Reading a nanobody interface on a fibronectin type-III domain

The binder covers a patch of strands and loops on a fibronectin type-III domain-containing protein from Verrucomicrobiota. This surface combines a hydrophobic stretch, exposed loop backbone and scattered charges of both signs. All structures here are models, so every effect on binding is a prediction rather than a measurement.

Target sequence: MLDLSISGDQVYVNWGWQGYSAFLDQCELQVDRADSKGFVMLAIDTTPGYTDTQPFPSAPAKWTYQAIYRVADNRVGQWSNAVSIAVGV

Starting nanobody (VHH), numbered sequentially along the chain: EVQLVESGGGLVQAGGSLRLSCAASGFDLSKGLTTWYRQAPGKEREWVAAIFPDGSTEYADSVKGRFTISRDNSKNTVYLQMNSLKPEDTAVYYCNVVERLGPRSRNQYWGQGTQVTVSS

This is the structural model for those sequences.
């Protein structure tokens, strides 16, 4: 499960291993910034937590995040539920 | 002792190219996840690209199509070829390696960073 917050005018993506760190290698994070690109790669992360460094837009927008775990070099399991946060003005 | 040494940074005009190197000693890069991060002054560190043990690669959207990560196992070195550079690529670039030792054990290593400055 992803938990989102605003930290220093940036979105902080709080993710965790959910007790499965012994079996998992990375967390792939993706973001849809409501710019008609859909979900794009944000990071392949190995330590819980990641700050999205993209500046907020001048108009209000909804940014949506999702995650999937990886083992070795491959995605495993299912995508997380997508979670959104309001950004901008 | 594991050491990562970045090199290849410098000053370049927009549209130009640079190749960064991350040379490792004390660790076989083909057995870990190697990642390039970058950090501009006053900003959080940004994930740029990664190369997995099997050689597969992933890129941040902002660099996809312009940057290429690769590994030369004979030199135990990972490269970041940066083409079509933009002023917004200006940052200190860091090499990071993560190895998994066991179920609850991971080691993480960082290089000292190499400065890339892109002028308009």
């Amino acid at each position: 499960m992803l938990d989102l917050s605003i930290s220093g005018d940036q979105v902080y993506v709080n993710w965790g291993w959910q007790g499965y760190s012994a079996f998992l290698d990375q967390c792939e994070l993706q973001v849809d910034r409501a710019d008609s690109k859909g979900f794009v790669m944000l990071a392949i992360d190995t330590t819980p937590g990641y700050t999205d460094t993209q500046p907020f837009p001048s108009a209000p927008a909804k940014w949506t995040y999702q995650a999937i775990y990886r083992v070795a070099d491959n995605r495993v399991g299912q995508w997380s539920n997508a979670v959104s946060i309001a950004v901008g003005v | 002792e594991v050491q990562l040494v970045e090199s290849g940074g410098g000053l370049v005009q927009a549209g130009g190219s640079l190749r960064l190197s991350c040379a490792a000693s004390g660790f076989d890069l083909s057995k870990g996840l190697t990642t390039w991060y970058r950090q501009a002054p006053g900003k959080e560190r940004e994930w740029v690209a990664a190369i997995f043990p099997d050689g597969s690669t992933e890129y941040a959207d902002s660099v996809k199509g312009r940057f290429t990560i690769s590994r030369d196992n004979s030199k135990n070195t990972v490269y970041l070829q940066m083409n079509s550079l933009k002023p917004e690529d200006t940052a200190v670039y860091y090499c990071n390696v993560v190895e998994r030792l066991g179920p609850r054990s991971r080691n993480q290593y960082w290089g000292q960073g190499t400065q890339v400055t892109v002028s308009s």

At the start, the binder's framework residue W47 lies across target M41, A43, I44 and Y50. In binder CDR1, L33 meets target Q26. CDR2 faces target I44, R70 and D73, while CDR3 runs along the target's S21 to D25 and reaches T46. Each trial edits the parent sequence, meaning the best design so far. Edits always name binder residues.

Trial 1. I'd call L33F, S56D, E58K and R106E, taken together, a heavy loser for predicted binding. The variant has no reliable docked structure, so only the parent's contacts can guide us. Binder E58 forms a salt bridge with target R70, and lysine would face that arginine with a like charge. S56D likewise puts an acid near target D73. Either could hurt, but the combined edits prevent assigning blame.

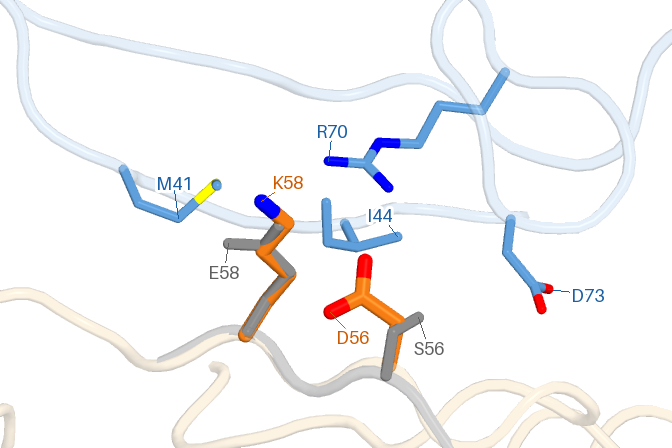
E58K and S56D overlaid on the parent pose near target M41, I44, R70 and D73, with old side chains gray, new ones orange and target residues blue. Only one of the repeated predictions is pictured each time, with dashes for its possible hydrogen bonds; the text follows the consensus of the predictions, so the two can differ.

Trial 2. The thing to know about F52K, E58D, P103Y and R106F is that together they greatly weaken the predicted interaction. No dependable pose emerges. In the parent, CDR2's F52 rests against target I44, R70 and D73, and CDR3's P103 sits against target A22. Lysine lacks the flat face of F52, and phenylalanine cannot copy the hydrogen bonds of binder R106, so several losses may add up.

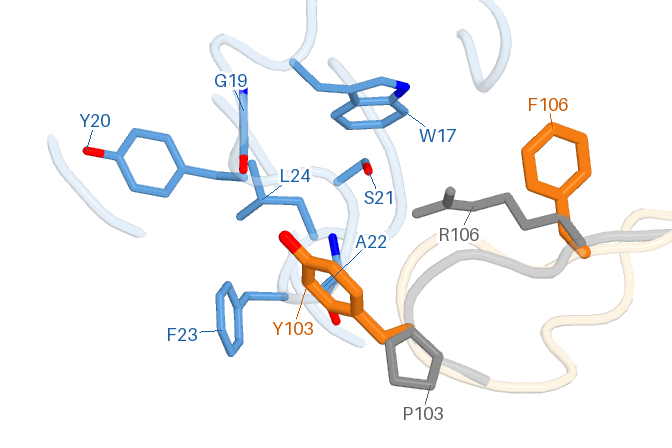
R106F and P103Y overlaid on the parent pose, beside target W17 and the stretch from G19 to L24.

Trial 3. R106Y weakens predicted binding to the target, and the model cannot place the variant with confidence. The parent's arginine reaches from CDR3 to hydrogen-bond with the backbone of target S21 and L24. Arginine can donate to several backbone carbonyls at once, an arrangement that tyrosine's rigid ring and lone hydroxyl probably cannot reproduce.

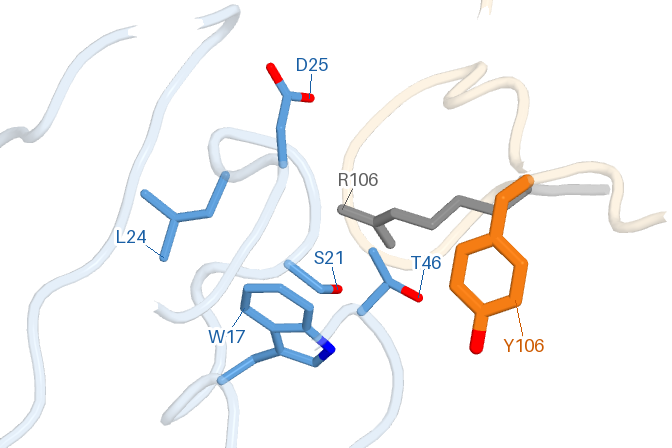
R106Y overlaid on the parent pose near target W17, S21, L24, D25 and T46.

Trial 4. For the R100N variant, we'd expect binding to be weaker than the parent's. R100, also in CDR3, forms a salt bridge with target D25, hydrogen-bonds to the backbone of A22 and leans on F23. The variant's placement is uncertain, but asparagine is short and neutral, so it likely gives up both the reach and the charge pairing.

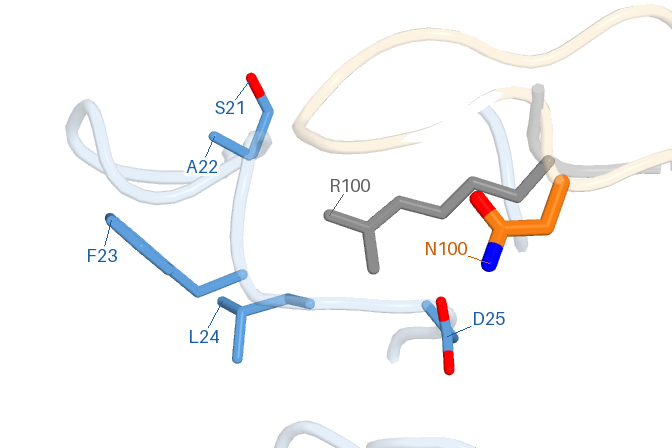
R100N overlaid on the parent pose along target S21 to D25.

Trial 5. I'd call the combination of L33I, F52H, S56P and R106E a loser by a wide margin for modeled binding. It yields no trustworthy complex. Glutamate cannot donate the hydrogen bonds that binder R106 gives the target backbone, histidine makes position 52 more polar, and proline constrains CDR2. Their separate effects remain unknown.

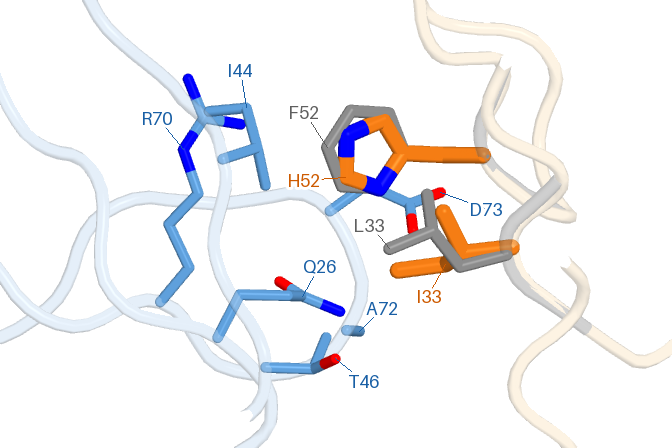
F52H and L33I overlaid on the parent pose near target Q26, I44, R70 and D73.

Trial 6. The thing to know about D28T is that it leaves the predicted interaction about where it was. Neither aspartate nor threonine at this CDR1 position makes a lasting contact with the target, which probably explains why removing the charge matters so little. The starting design remains the parent sequence.

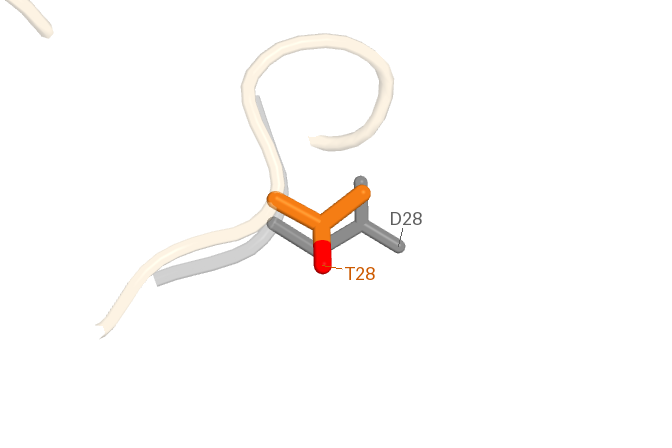
D28T, with no target residue close enough to be drawn.

Trial 7. F52W, E58M, R100K and R106Y together weaken predicted binding, leaving no well-defined pose. Methionine could preserve binder E58's contact with target M41 and I44, but not its salt bridge to R70. Lysine keeps the charge of binder R100 with fewer hydrogen-bonding options. Since R106Y is unfavorable alone, this result says little about the other edits.

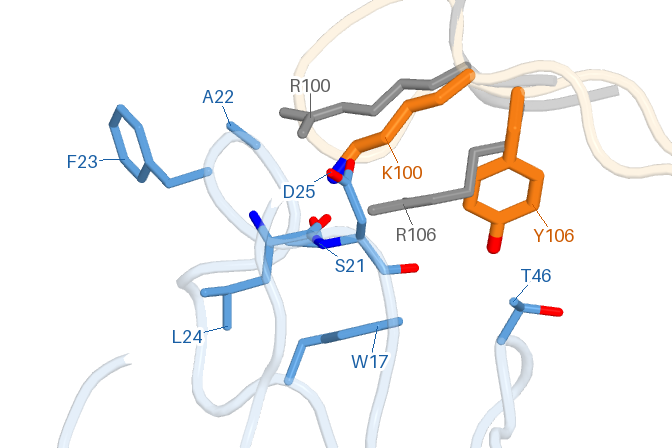
R100K and R106Y overlaid on the parent pose near target W17, S21 to D25 and T46.

Trial 8. For the D54G variant, we'd expect binding to be much stronger than the parent's. Binder D54, in CDR2, hydrogen-bonds through its backbone to target D73, but also holds its negative side chain close to that acid. Glycine keeps the bond and removes the like charge. Binder G55 gains its own backbone bond to D73, binder L33 now meets target I44, and binder W47 adds contact with target L42, although binder P103 loses its hydrogen bond and packing with target A22. Relief of repulsion is the likely cause, perhaps helped by glycine's flexibility. This variant becomes the parent sequence.

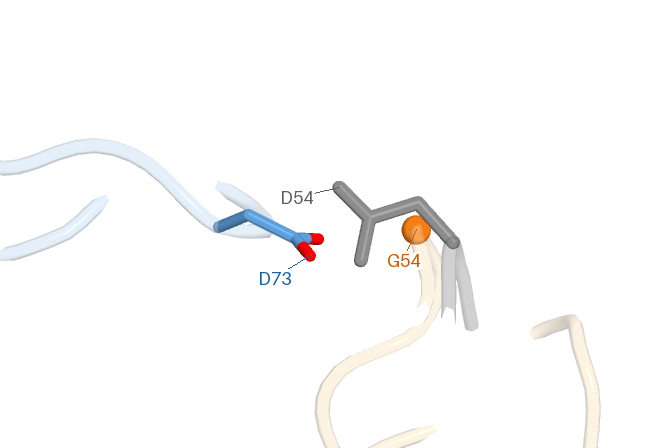
D54G beside target D73.

Trial 9. I'd call L33D a severe loser for predicted binding. The parent's leucine lies against target I44, a natural pairing of hydrophobic side chains. The variant adopts a different pose, with the aspartate hydrogen-bonding to target W17 and S21. A charge is probably unwelcome beside I44, and new hydrogen bonds in a rearranged complex need not make up for what is lost.

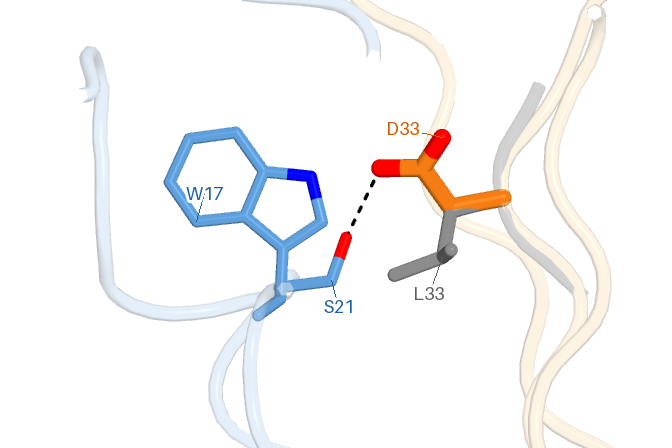
L33D near target W17 and S21, with the old binder overlaid on the new pose.

Trial 10. The thing to know about F52D is that it sharply weakens the modeled interaction. In the current parent, binder F52 spans target Q26, I44, R70 and D73. The variant has no convincing pose, but aspartate would remove that broad ring and bring a negative charge back near D73. Any attraction to R70 appears insufficient to compensate.

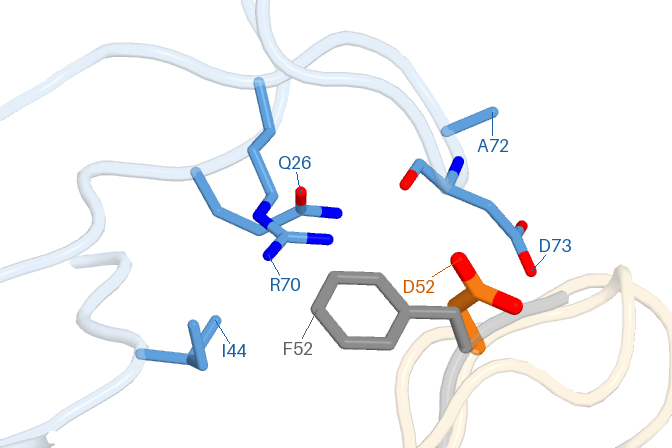
F52D overlaid on the parent pose among target Q26, I44, R70, A72 and D73.

Trial 11. L33R, G54A, S56K and P103R together greatly weaken predicted binding, and no reliable complex is found. Binder S56 now hydrogen-bonds to target D73 through both backbone and side chain. Lysine might seem a good partner for that acid, but may be too long for the same geometry. Arginine at 33 also puts a charge by target I44, so the cause stays open.

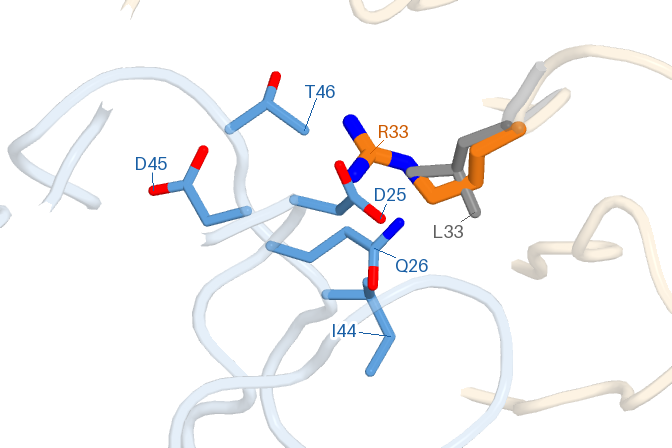
L33R overlaid on the parent pose near target D25, Q26 and I44 to T46.

Trial 12. For the variant with L33A, S56E, Y59W and P103L, we'd expect weaker binding than the parent's. Alanine at 33 loses target I44 and only grazes Q26. Glutamate at 56 keeps the backbone bond to target D73 but loses the side-chain bond and adds a like charge. Position 59 still just brushes target M41, while leucine at 103 finds target F23. The losses plausibly outweigh the gains, which include a hydrogen bond from binder Y37 to target D45.

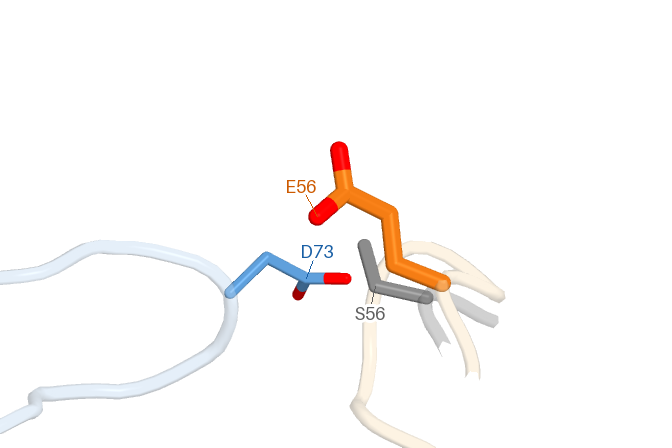
S56E beside target D73.

Trial 13. I'd call P53L, G54K, V98L and R106L, as a set, a major loser for predicted binding. The model settles on no clear pose. The edits reshape CDR2 beside target D73, enlarge binder V98 against target T46, and remove binder R106's backbone bonds and its contact with target W17. Placing a positive charge near D73 does not rescue this combination.

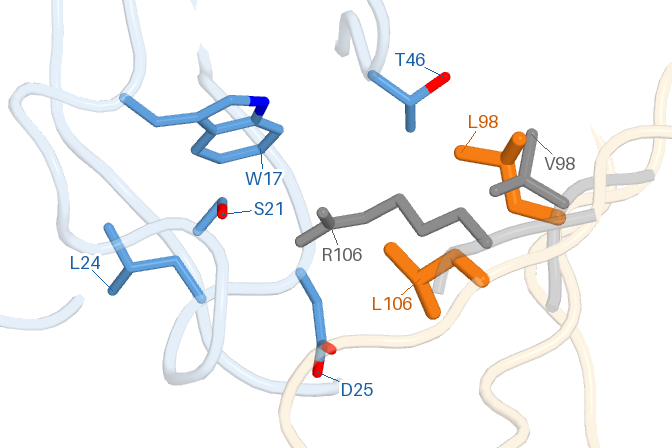
R106L and V98L overlaid on the parent pose near target W17, S21, L24, D25 and T46.

Trial 14. The thing to know about F52W, E58D, P103S and R106V is that jointly they weaken the predicted interaction. Tryptophan keeps the contacts of binder F52 and adds target A72, aspartate keeps the salt bridge to target R70, and serine at 103 stays marginal. Valine at 106, however, has no stable contact. Binder L33 also loses target I44, and binder G54 its bond to target D73, while binder Q108 gains target T46 and T47. Losing the arginine is a reasonable suspect, though it is not isolated here.

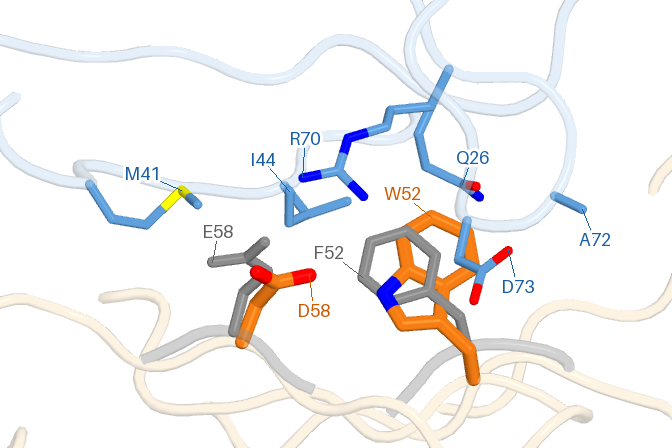
F52W and E58D among target Q26, M41, I44, R70, A72 and D73.

Trial 15. L33I, F52V, P53G and G54N together weaken predicted binding substantially, with no credible pose to inspect. Valine offers far less surface than phenylalanine, and isoleucine changes the shape presented to target I44. Replacing both the proline and the glycine may also alter the CDR2 turn that meets target D73.

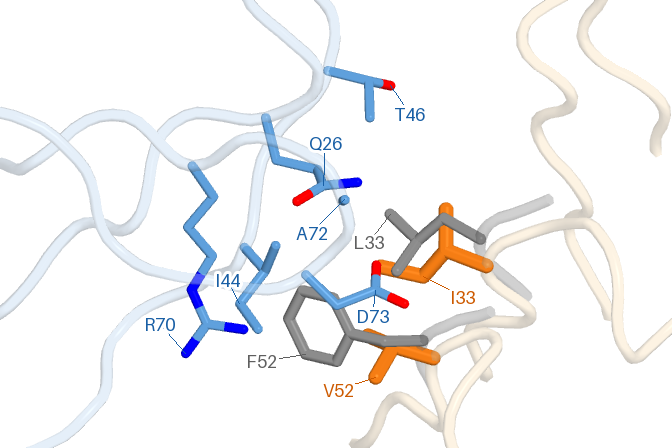
F52V and L33I near target Q26, I44, T46, R70, A72 and D73.

Trial 16. For the variant with L33Y, S56T, R100V and R106S, we'd expect far weaker binding than the parent's. Its position on the target is unresolved. Both CDR3 arginines are gone, and with them the side chains that bond to the target's loop backbone and D25. That fits the earlier single edits, though the extra bulk at 33 and 56 may contribute.

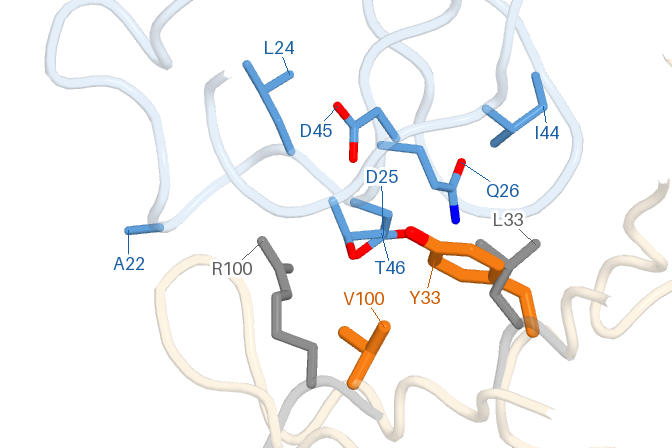
R100V and L33Y overlaid on the parent pose near target A22, L24 to Q26 and I44 to T46.

Trial 17. I'd call E58Y a loser for predicted binding, and a large one. Binder E58 lies against target M41 and I44 while pairing with R70. Tyrosine could suit the hydrophobic neighbors, yet the variant cannot be docked reliably. The lost salt bridge, the added bulk or both are likely responsible.

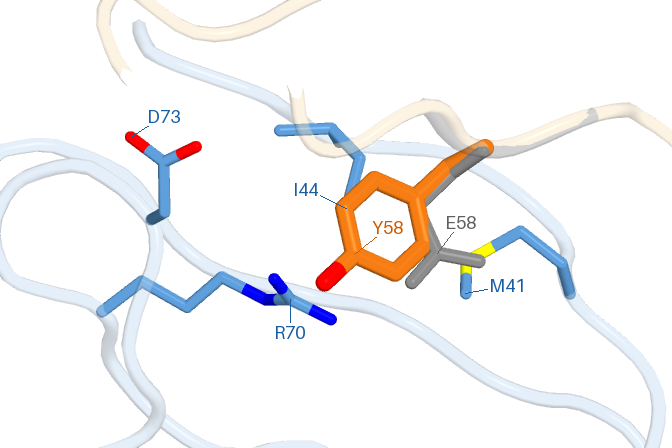
E58Y overlaid on the parent pose near target M41, I44, R70 and D73.

Trial 18. The thing to know about D28T, G102S, S105R and Q108H is that together they strengthen the predicted interaction. In CDR3, binder Q108 only skims target T46 and T47, whereas histidine settles its ring against T46. Positions 28, 102 and 105 make no persistent contact before or after. Elsewhere, binder P103 regains its packing with target A22, and binder E58 sits snugly against target R70. Histidine offers the most direct explanation, but a change in loop shape is also possible, and no single edit can take the credit. The whole set is carried forward.

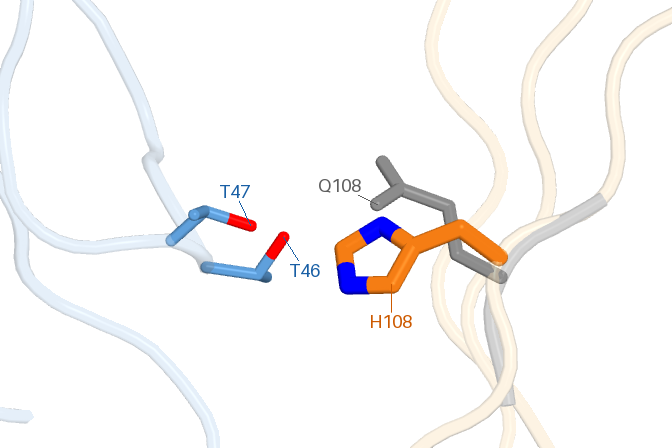
Q108H beside target T46 and T47.

The best design overall carries D28T, D54G, G102S, S105R and Q108H. Its interface is modeled with confidence, and its predicted binding is far stronger than that of the starting design.

Final sequence: EVQLVESGGGLVQAGGSLRLSCAASGFTLSKGLTTWYRQAPGKEREWVAAIFPGGSTEYADSVKGRFTISRDNSKNTVYLQMNSLKPEDTAVYYCNVVERLSPRRRNHYWGQGTQVTVSS

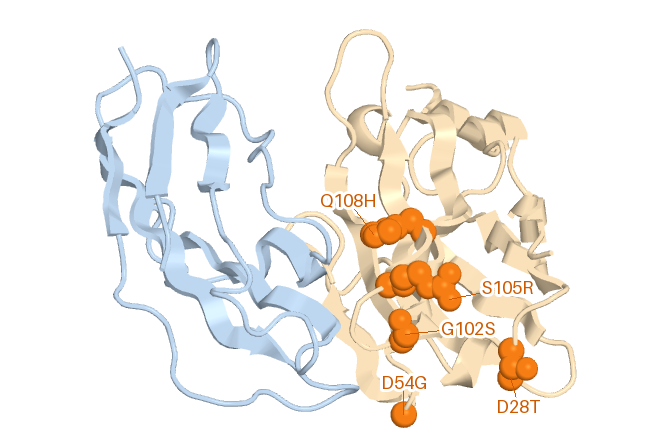
The whole final complex, with the target pale blue, the binder pale orange and side chains that differ from the start shown as orange spheres.

The predictions favor a binder that covers the target's hydrophobic stretch, M41 to I44, with nonpolar side chains: leucine at 33, an aromatic ring at 52 and the framework's W47, which is never varied here. They favor an acid at 58 opposite target R70, and arginines at 100 and 106 to engage target D25 and the backbone from S21 to L24. Around target D73, the preferred arrangement is small, uncharged residues that offer hydrogen bonds, with glycine at 54 and 55 and serine at 56. The best design also has valine at 98 and histidine at 108 against target T46, though neither is tested alone.

The changes to avoid, according to these models, are an acid at 33, 52 or 54, a tyrosine in place of the glutamate at 58, and the loss of either of those CDR3 arginines. The clearest predicted gain comes from removing a side chain that faces a like charge while keeping the backbone hydrogen bond beneath it.